# Mutating a minibinder against a Neisseriaceae DNA-binding protein

The target is a DNA-binding protein from Neisseriaceae, or possibly one domain of it.

Target sequence: MDKMTQKLQFADQLKVTMQAKGYAPKASILEREFNLRYFGKPITLHAAGKWLRGEAIPHNDKVVKLAKWLEVQPANLVYGLDLRDEIDRLS

Starting minibinder: NPELRREAEELAREFFEGKKEIDEEAAEKLARYIEEENITRYDFKAIHNQLYDQGLSPREIYEELMRRAQ

Co-folded model of the target and the binder:
Amino acid sequence: MDKMTQKLQFADQLKVTMQAKGYAPKASILEREFNLRYFGKPITLHAAGKWLRGEAIPHNDKVVKLAKWLEVQPANLVYGLDLRDEIDRLS
Amino acid sequence: NPELRREAEELAREFFEGKKEIDEEAAEKLARYIEEENITRYDFKAIHNQLYDQGLSPREIYEELMRRAQ
Repeated sequence: MDKMTQKLQFADQLKVTMQAKGYAPKASILEREFNLRYFGKPITLHAAGKWLRGEAIPHNDKVVKLAKWLEVQPANLVYGLDLRDEIDRLS
Repeated sequence: NPELRREAEELAREFFEGKKEIDEEAAEKLARYIEEENITRYDFKAIHNQLYDQGLSPREIYEELMRRAQ
């Protein structure tokens, strides 16, 4: 799967998963809810918008945080993602 | 209040998450501070963001919070 298709699939899954948990798939809501749970450098509205438009996929630590927030597996958000190190660190 | 304790423990773990060298004692101290001061998640993020925006490292933020707990 090429990287453009992977980005678009991530965006689609992020939106679907947000809606399933009762969150409108809007950049402002994504920014707010993510930053309440993330203590690295806060994401911006612009970065959240890029995720929802399929213009970028976040790094693995952020994918894991998204998955925890939305109560899904990280692989549901990013096709072919290998998180063995991240999963072990978080257990 | 068991719910306050659980949320404080979760916030402390989230603060130290991803830093690779999680210090369990530091996490417990931070959780106690959050619980005893009845700091909500929203309040904690506001405090964290203010210190982060001043250029404080995660360690410096932790040390400042422990100074306030005294």

All structures and binding effects here are computed predictions, not measurements.

## E14D, K20G and Y52V

The variant with E14D, K20G and Y52V is predicted to outperform the starting design and becomes the running best. In the binder's first helix, Asp14 still packs against target Phe39, and its shorter acidic side chain adds a salt bridge to target Lys65. Binder Leu11 also reaches Phe39, and binder Arg41 meets target Arg37.

Val52 gives up the tyrosine's contacts with target Gly40 and Lys41, while binder loop position 20 makes no steady contact either way. The new bridge may explain the gain, but no mutation is tested alone.

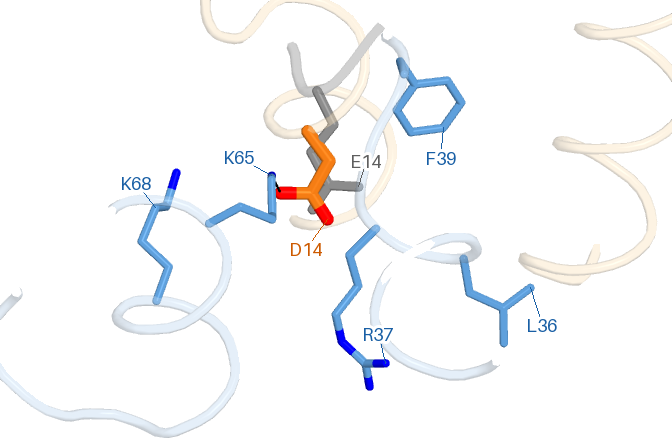
E14D near target Phe39, Lys65 and Lys68, with the old side chain in gray, the new one in orange and target residues in blue. Throughout, dashed lines are the polar contacts of just the one model drawn; the text goes by what most predictions agree on, which may be fewer bonds.

## D14R and Y42R

D14R with Y42R brings a large predicted loss of affinity, and the model cannot place the binder reliably. Arg14 puts a positive charge where aspartate pairs with target Lys65, plausibly turning attraction into repulsion. Binder Tyr42, in the third helix, only grazes target Leu36, so it has less to lose.

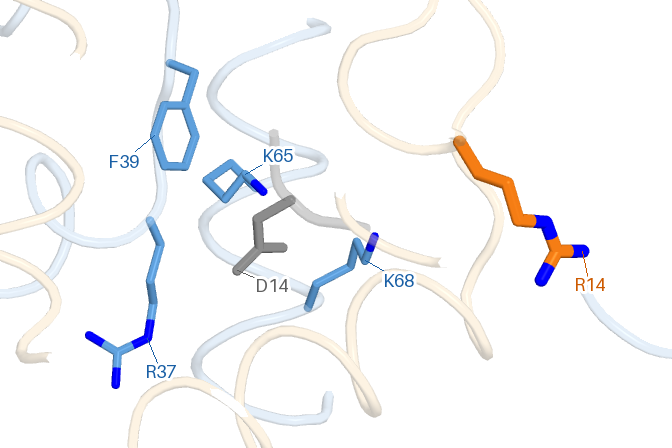
D14R, overlaid on the earlier pose, near target Phe39, Lys65 and Lys68.

## L11T, D14N and E17Q

For L11T, D14N and E17Q, the predicted outcome is much weaker binding, with no dependable pose. Swapping the binder's two acids for neutral amides removes the charges that pair with target Lys65 and Lys68. Threonine also offers target Phe39 less nonpolar surface than leucine does. Either loss could contribute.

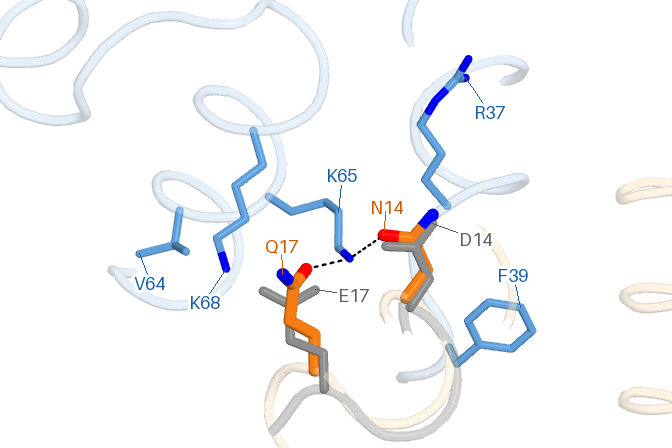
D14N and E17Q near target Phe39, Lys65 and Lys68.

## K19R and F44E

After K19R and F44E, the binder is expected to hold the target far more loosely than the running best does. K19R keeps the charge at a position that just brushes target Phe39. F44E is the likelier cause, since it replaces a third-helix ring that packs against Phe39 with a carboxylate, though the pose is too uncertain to tell.

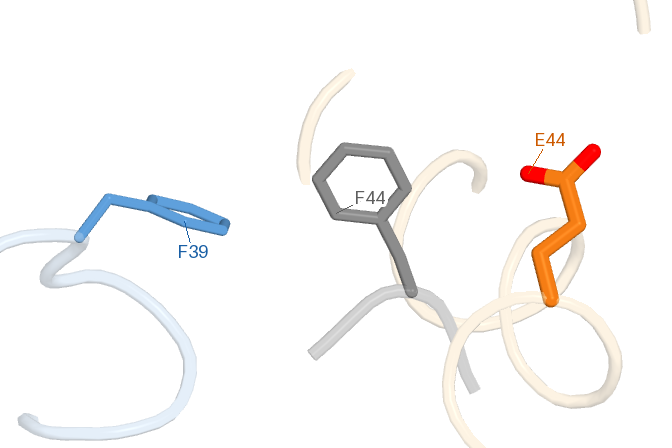
F44E, overlaid on the earlier pose, beside target Phe39.

## R41H, Y42L and K45L

R41H, Y42L and K45L together fall far short of the running best in predicted binding, and no clear pose emerges. In the running best, binder Arg41 hydrogen-bonds to the backbone of target Leu36, and binder Lys45 to that of target Asn35 and Tyr38. Both also pack against Leu36. Histidine has less reach than arginine, and leucine's side chain cannot donate hydrogen bonds, so these anchors are probably lost.

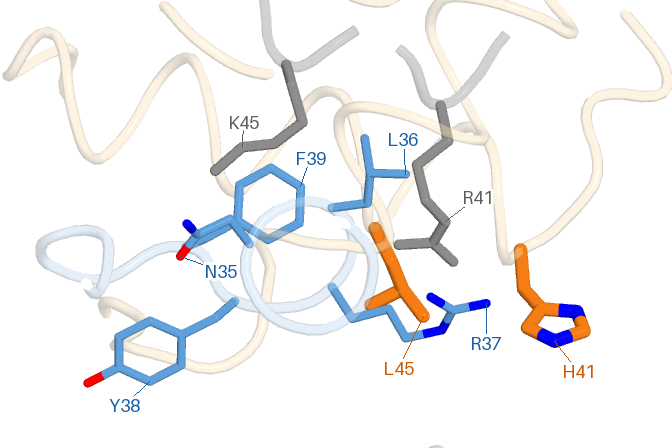
K45L and R41H, overlaid on the earlier pose, near target Asn35, Leu36 and Tyr38.

## E17I and K19Y

The prediction flags E17I with K19Y for a steep drop in affinity and leaves the binder's placement unresolved. Isoleucine cannot keep binder Glu17's salt bridges to target Lys65 and Lys68, and tyrosine supplies no replacement charge. Losing that acid without compensation may outweigh any new packing.

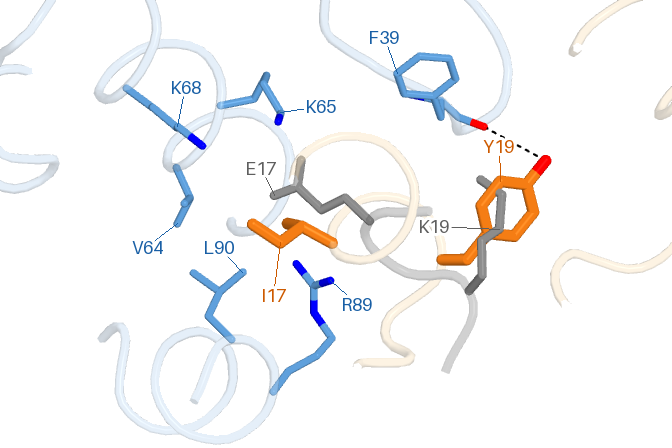
E17I and K19Y near target Phe39, Lys65, Lys68 and Leu90.

## K19L and F44W

With K19L and F44W, computed affinity falls sharply, and no trustworthy complex forms. Both new side chains are hydrophobic, which might seem to suit target Phe39. Tryptophan may be too bulky for the space binder Phe44 fills, although a cost from Leu19 cannot be excluded.

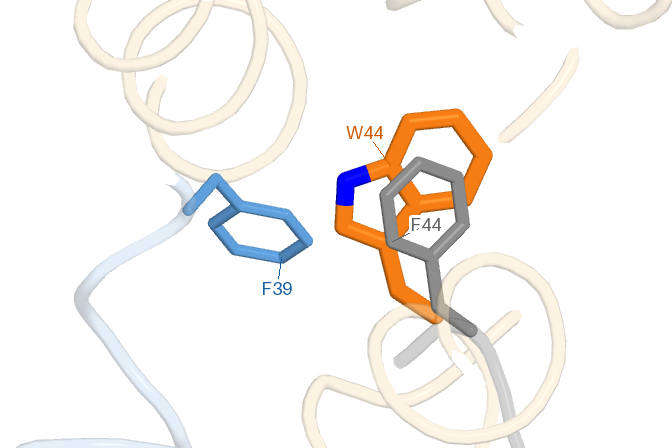
F44W beside target Phe39.

## Y42H and F44I

Y42H and F44I leave the binder with a much looser predicted grip and an uncertain orientation. His42 alters only a glancing contact with target Leu36. Ile44 is nonpolar but branched, and may fit target Phe39 less well than a flat ring does.

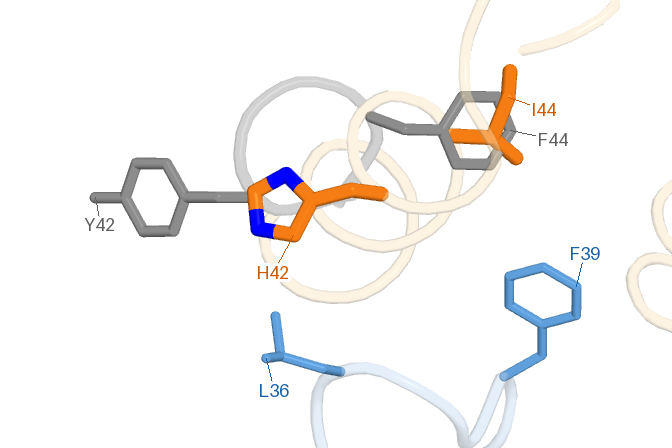
F44I and Y42H near target Leu36 and Phe39.

## F15M and K45L

The variant carrying F15M and K45L is predicted to underperform the running best by a wide margin, without settling into a credible pose. Flexible methionine replaces a first-helix ring that packs against target Phe39. Leucine again removes the binder amine that hydrogen-bonds to the target backbone. The two possible costs cannot be separated.

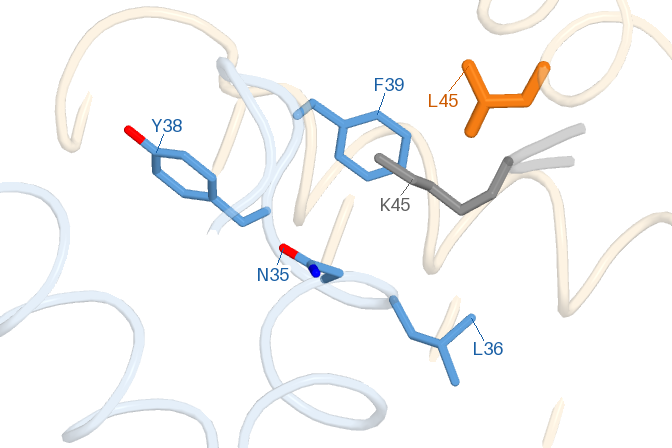
K45L, overlaid on the earlier pose, near target Asn35, Leu36, Tyr38 and Phe39.

## E17I, G18D and K19Y

E17I, G18D and K19Y signal a gain in predicted affinity, and all three enter the running best. Binder Gly18 had no steady contact. Asp18 packs against target Tyr38 and Phe39, hydrogen-bonds to the Phe39 backbone and forms a salt bridge with target Lys65.

Binder Ile17 trades the glutamate's salt bridges for packing against target Leu90, and binder Tyr19 rests against Phe39. Binder Asp14 adds a hydrogen bond with Lys65 involving the backbone.

E17I and K19Y fare badly on the same background without G18D, so the aspartate makes the difference. It probably restores the lost charge at a spot where it can also grip the target's loop.

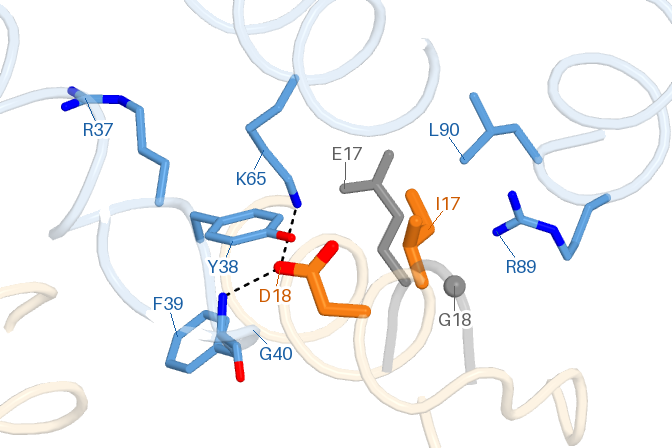
G18D and E17I near target Tyr38, Phe39, Lys65 and Leu90.

## R13E and I61V

The computed result for R13E and I61V is tighter binding, and both are carried forward. Binder Arg13 sat at the fringe of target Lys68, positive beside positive. Glu13 packs against that lysine and forms a salt bridge, while binder Ile17 shifts its packing from target Leu90 to Lys68. Position 61, in the binder's fourth helix, has no steady target contact before or after, making the charge reversal the likelier explanation.

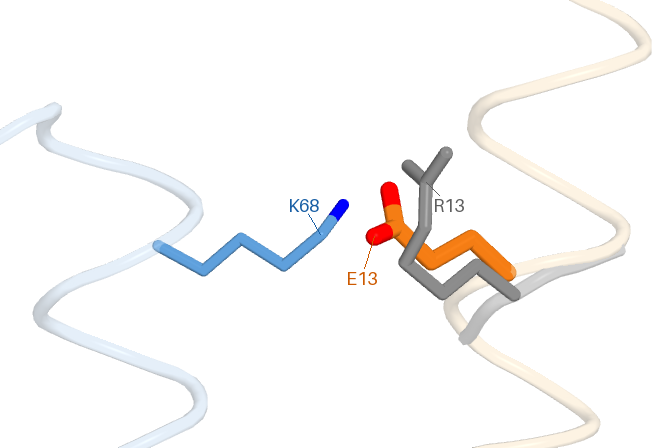
R13E beside target Lys68.

## L11W, R41W and K45A

After L11W, R41W and K45A, the modelled hold on the target is far weaker, and the pose is unreliable. Trp41 removes a positive charge close to target Arg37, but probably sacrifices the hydrogen bond to the target's Leu36 backbone. Ala45 can supply neither lysine's hydrogen bonds nor its long packing surface, and Trp11 may crowd target Phe39.

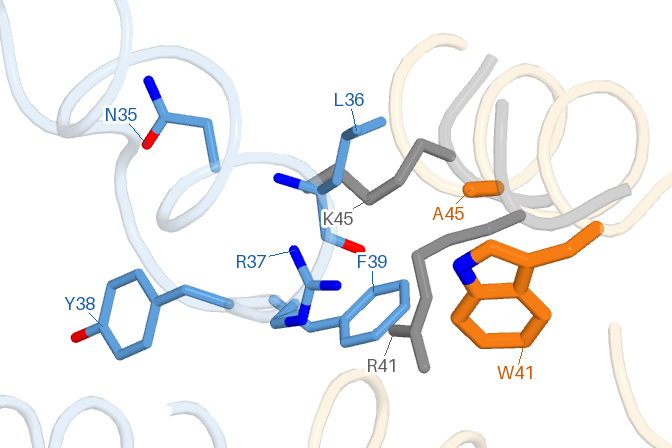
R41W and K45A, overlaid on the earlier pose, near target Asn35, Leu36, Arg37 and Tyr38.

## E10A, F15L and K45A

E10A, F15L and K45A put the variant far behind the running best in predicted affinity, with no convincing placement. Binder Glu10 has only a marginal contact with target Lys68. The larger costs probably come from losing the Phe15 ring against target Phe39 and the Lys45 hydrogen bonds to the target backbone.

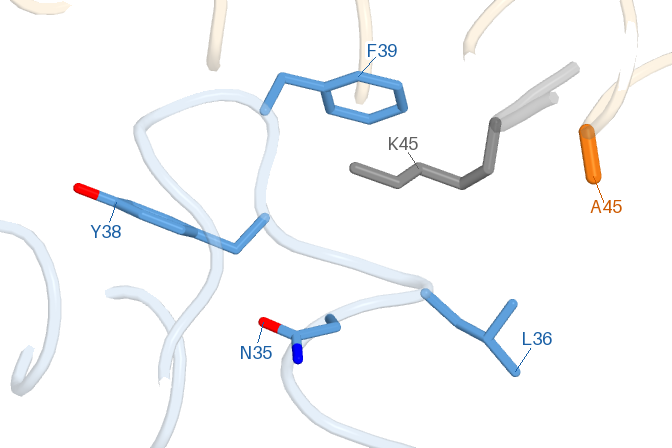
K45A, overlaid on the earlier pose, near target Asn35, Leu36, Tyr38 and Phe39.

## E10Q, F15S and F44Y

E10Q, F15S and F44Y point to a major loss of predicted affinity and leave the binding geometry in doubt. Small, polar Ser15 takes away much of the binder's surface against target Phe39. Tyr44 keeps its ring but adds a hydroxyl that may not fit, and Gln10 removes a peripheral charge near target Lys68.

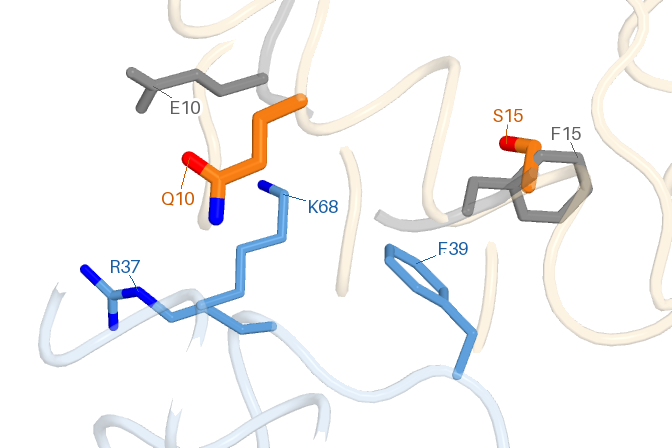
F15S and E10Q, overlaid on the earlier pose, near target Phe39 and Lys68.

## E13A, D18P and R41P

For E13A, D18P and R41P, the model predicts much lower affinity and finds no pose it can trust. The mutations remove the binder side chains that bridge to target Lys68 and Lys65 and hydrogen-bond to the backbone of target Phe39 and Leu36. The prolines may also distort the binder's first and third helices.

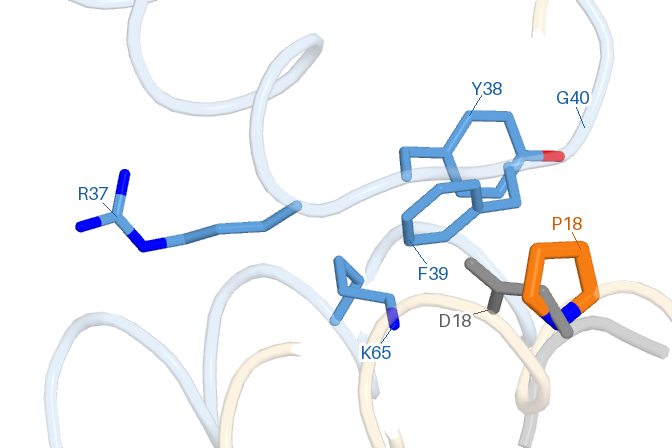
D18P, overlaid on the earlier pose, near target Tyr38, Phe39 and Lys65.

## F16L and E25S

After F16L and E25S, the binder is predicted to hold the target more tightly than the running best does, and both mutations are kept. Neither position, in the binder's first and second helices respectively, makes steady target contact before or after. Elsewhere, binder Ile17 gains a backbone hydrogen bond with target Arg89, and Ile22, in a binder loop, packs against target Leu90. A subtle rearrangement could be responsible, but the contacts do not show how.

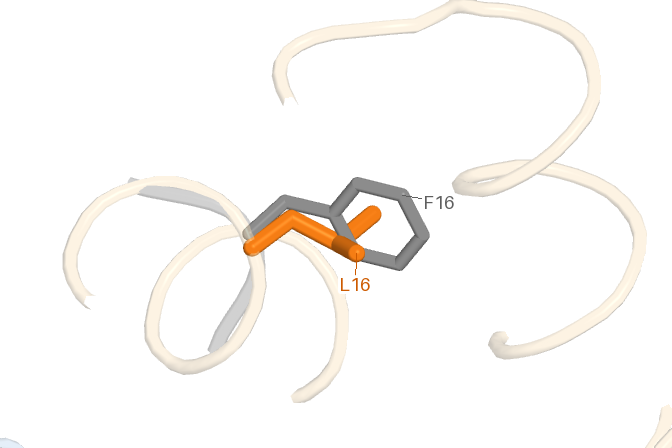
F16L, with the old binder overlaid on the new pose and no target residue close enough to draw.

## What this target wants from a binder

That last variant is the best overall, with a confidently modelled interface and far better predicted binding than the start. It carries R13E, E14D, F16L, E17I, G18D, K19Y, K20G, E25S, Y52V and I61V.

Final sequence: NPELRREAEELAEDFLIDYGEIDESAAEKLARYIEEENITRYDFKAIHNQLVDQGLSPREVYEELMRRAQ

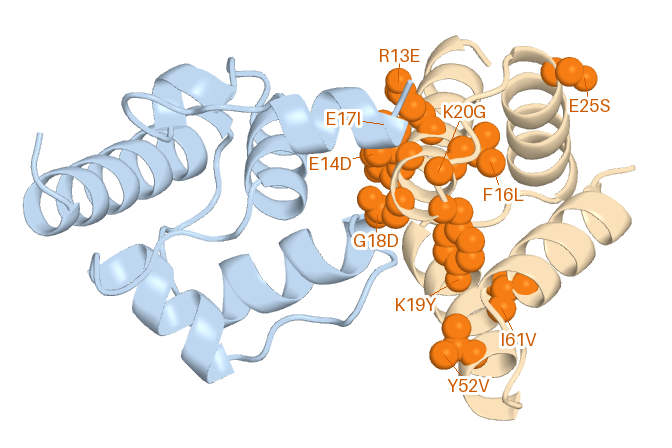
The final complex, with the target in pale blue, the binder in pale orange and side chains that differ from the start as orange spheres.

The predictions favor a largely nonpolar, aromatic-rich pocket around target Phe39, lined by binder Leu11, Phe15, Tyr19, Phe44 and His48. Every variant replacing Leu11, Phe15 or Phe44 does much worse, though always alongside other mutations, so shape seems to matter as well as hydrophobicity.

Facing target Lys65 and Lys68, they favor acids at binder positions 13, 14 and 18. Asp18 has the clearest support, and with it present, position 17 can be hydrophobic, joining binder Ile22 against target Leu90.

At binder positions 41 and 45, they favor arginine and lysine, long hydrogen-bond donors that reach the backbone of target Asn35, Leu36 and Tyr38.

The predictions argue against positive charge facing the target's lysines, removing an acid there without a replacement, reshaping the Phe39 pocket, and swapping the two long donors for shorter or hydrophobic residues.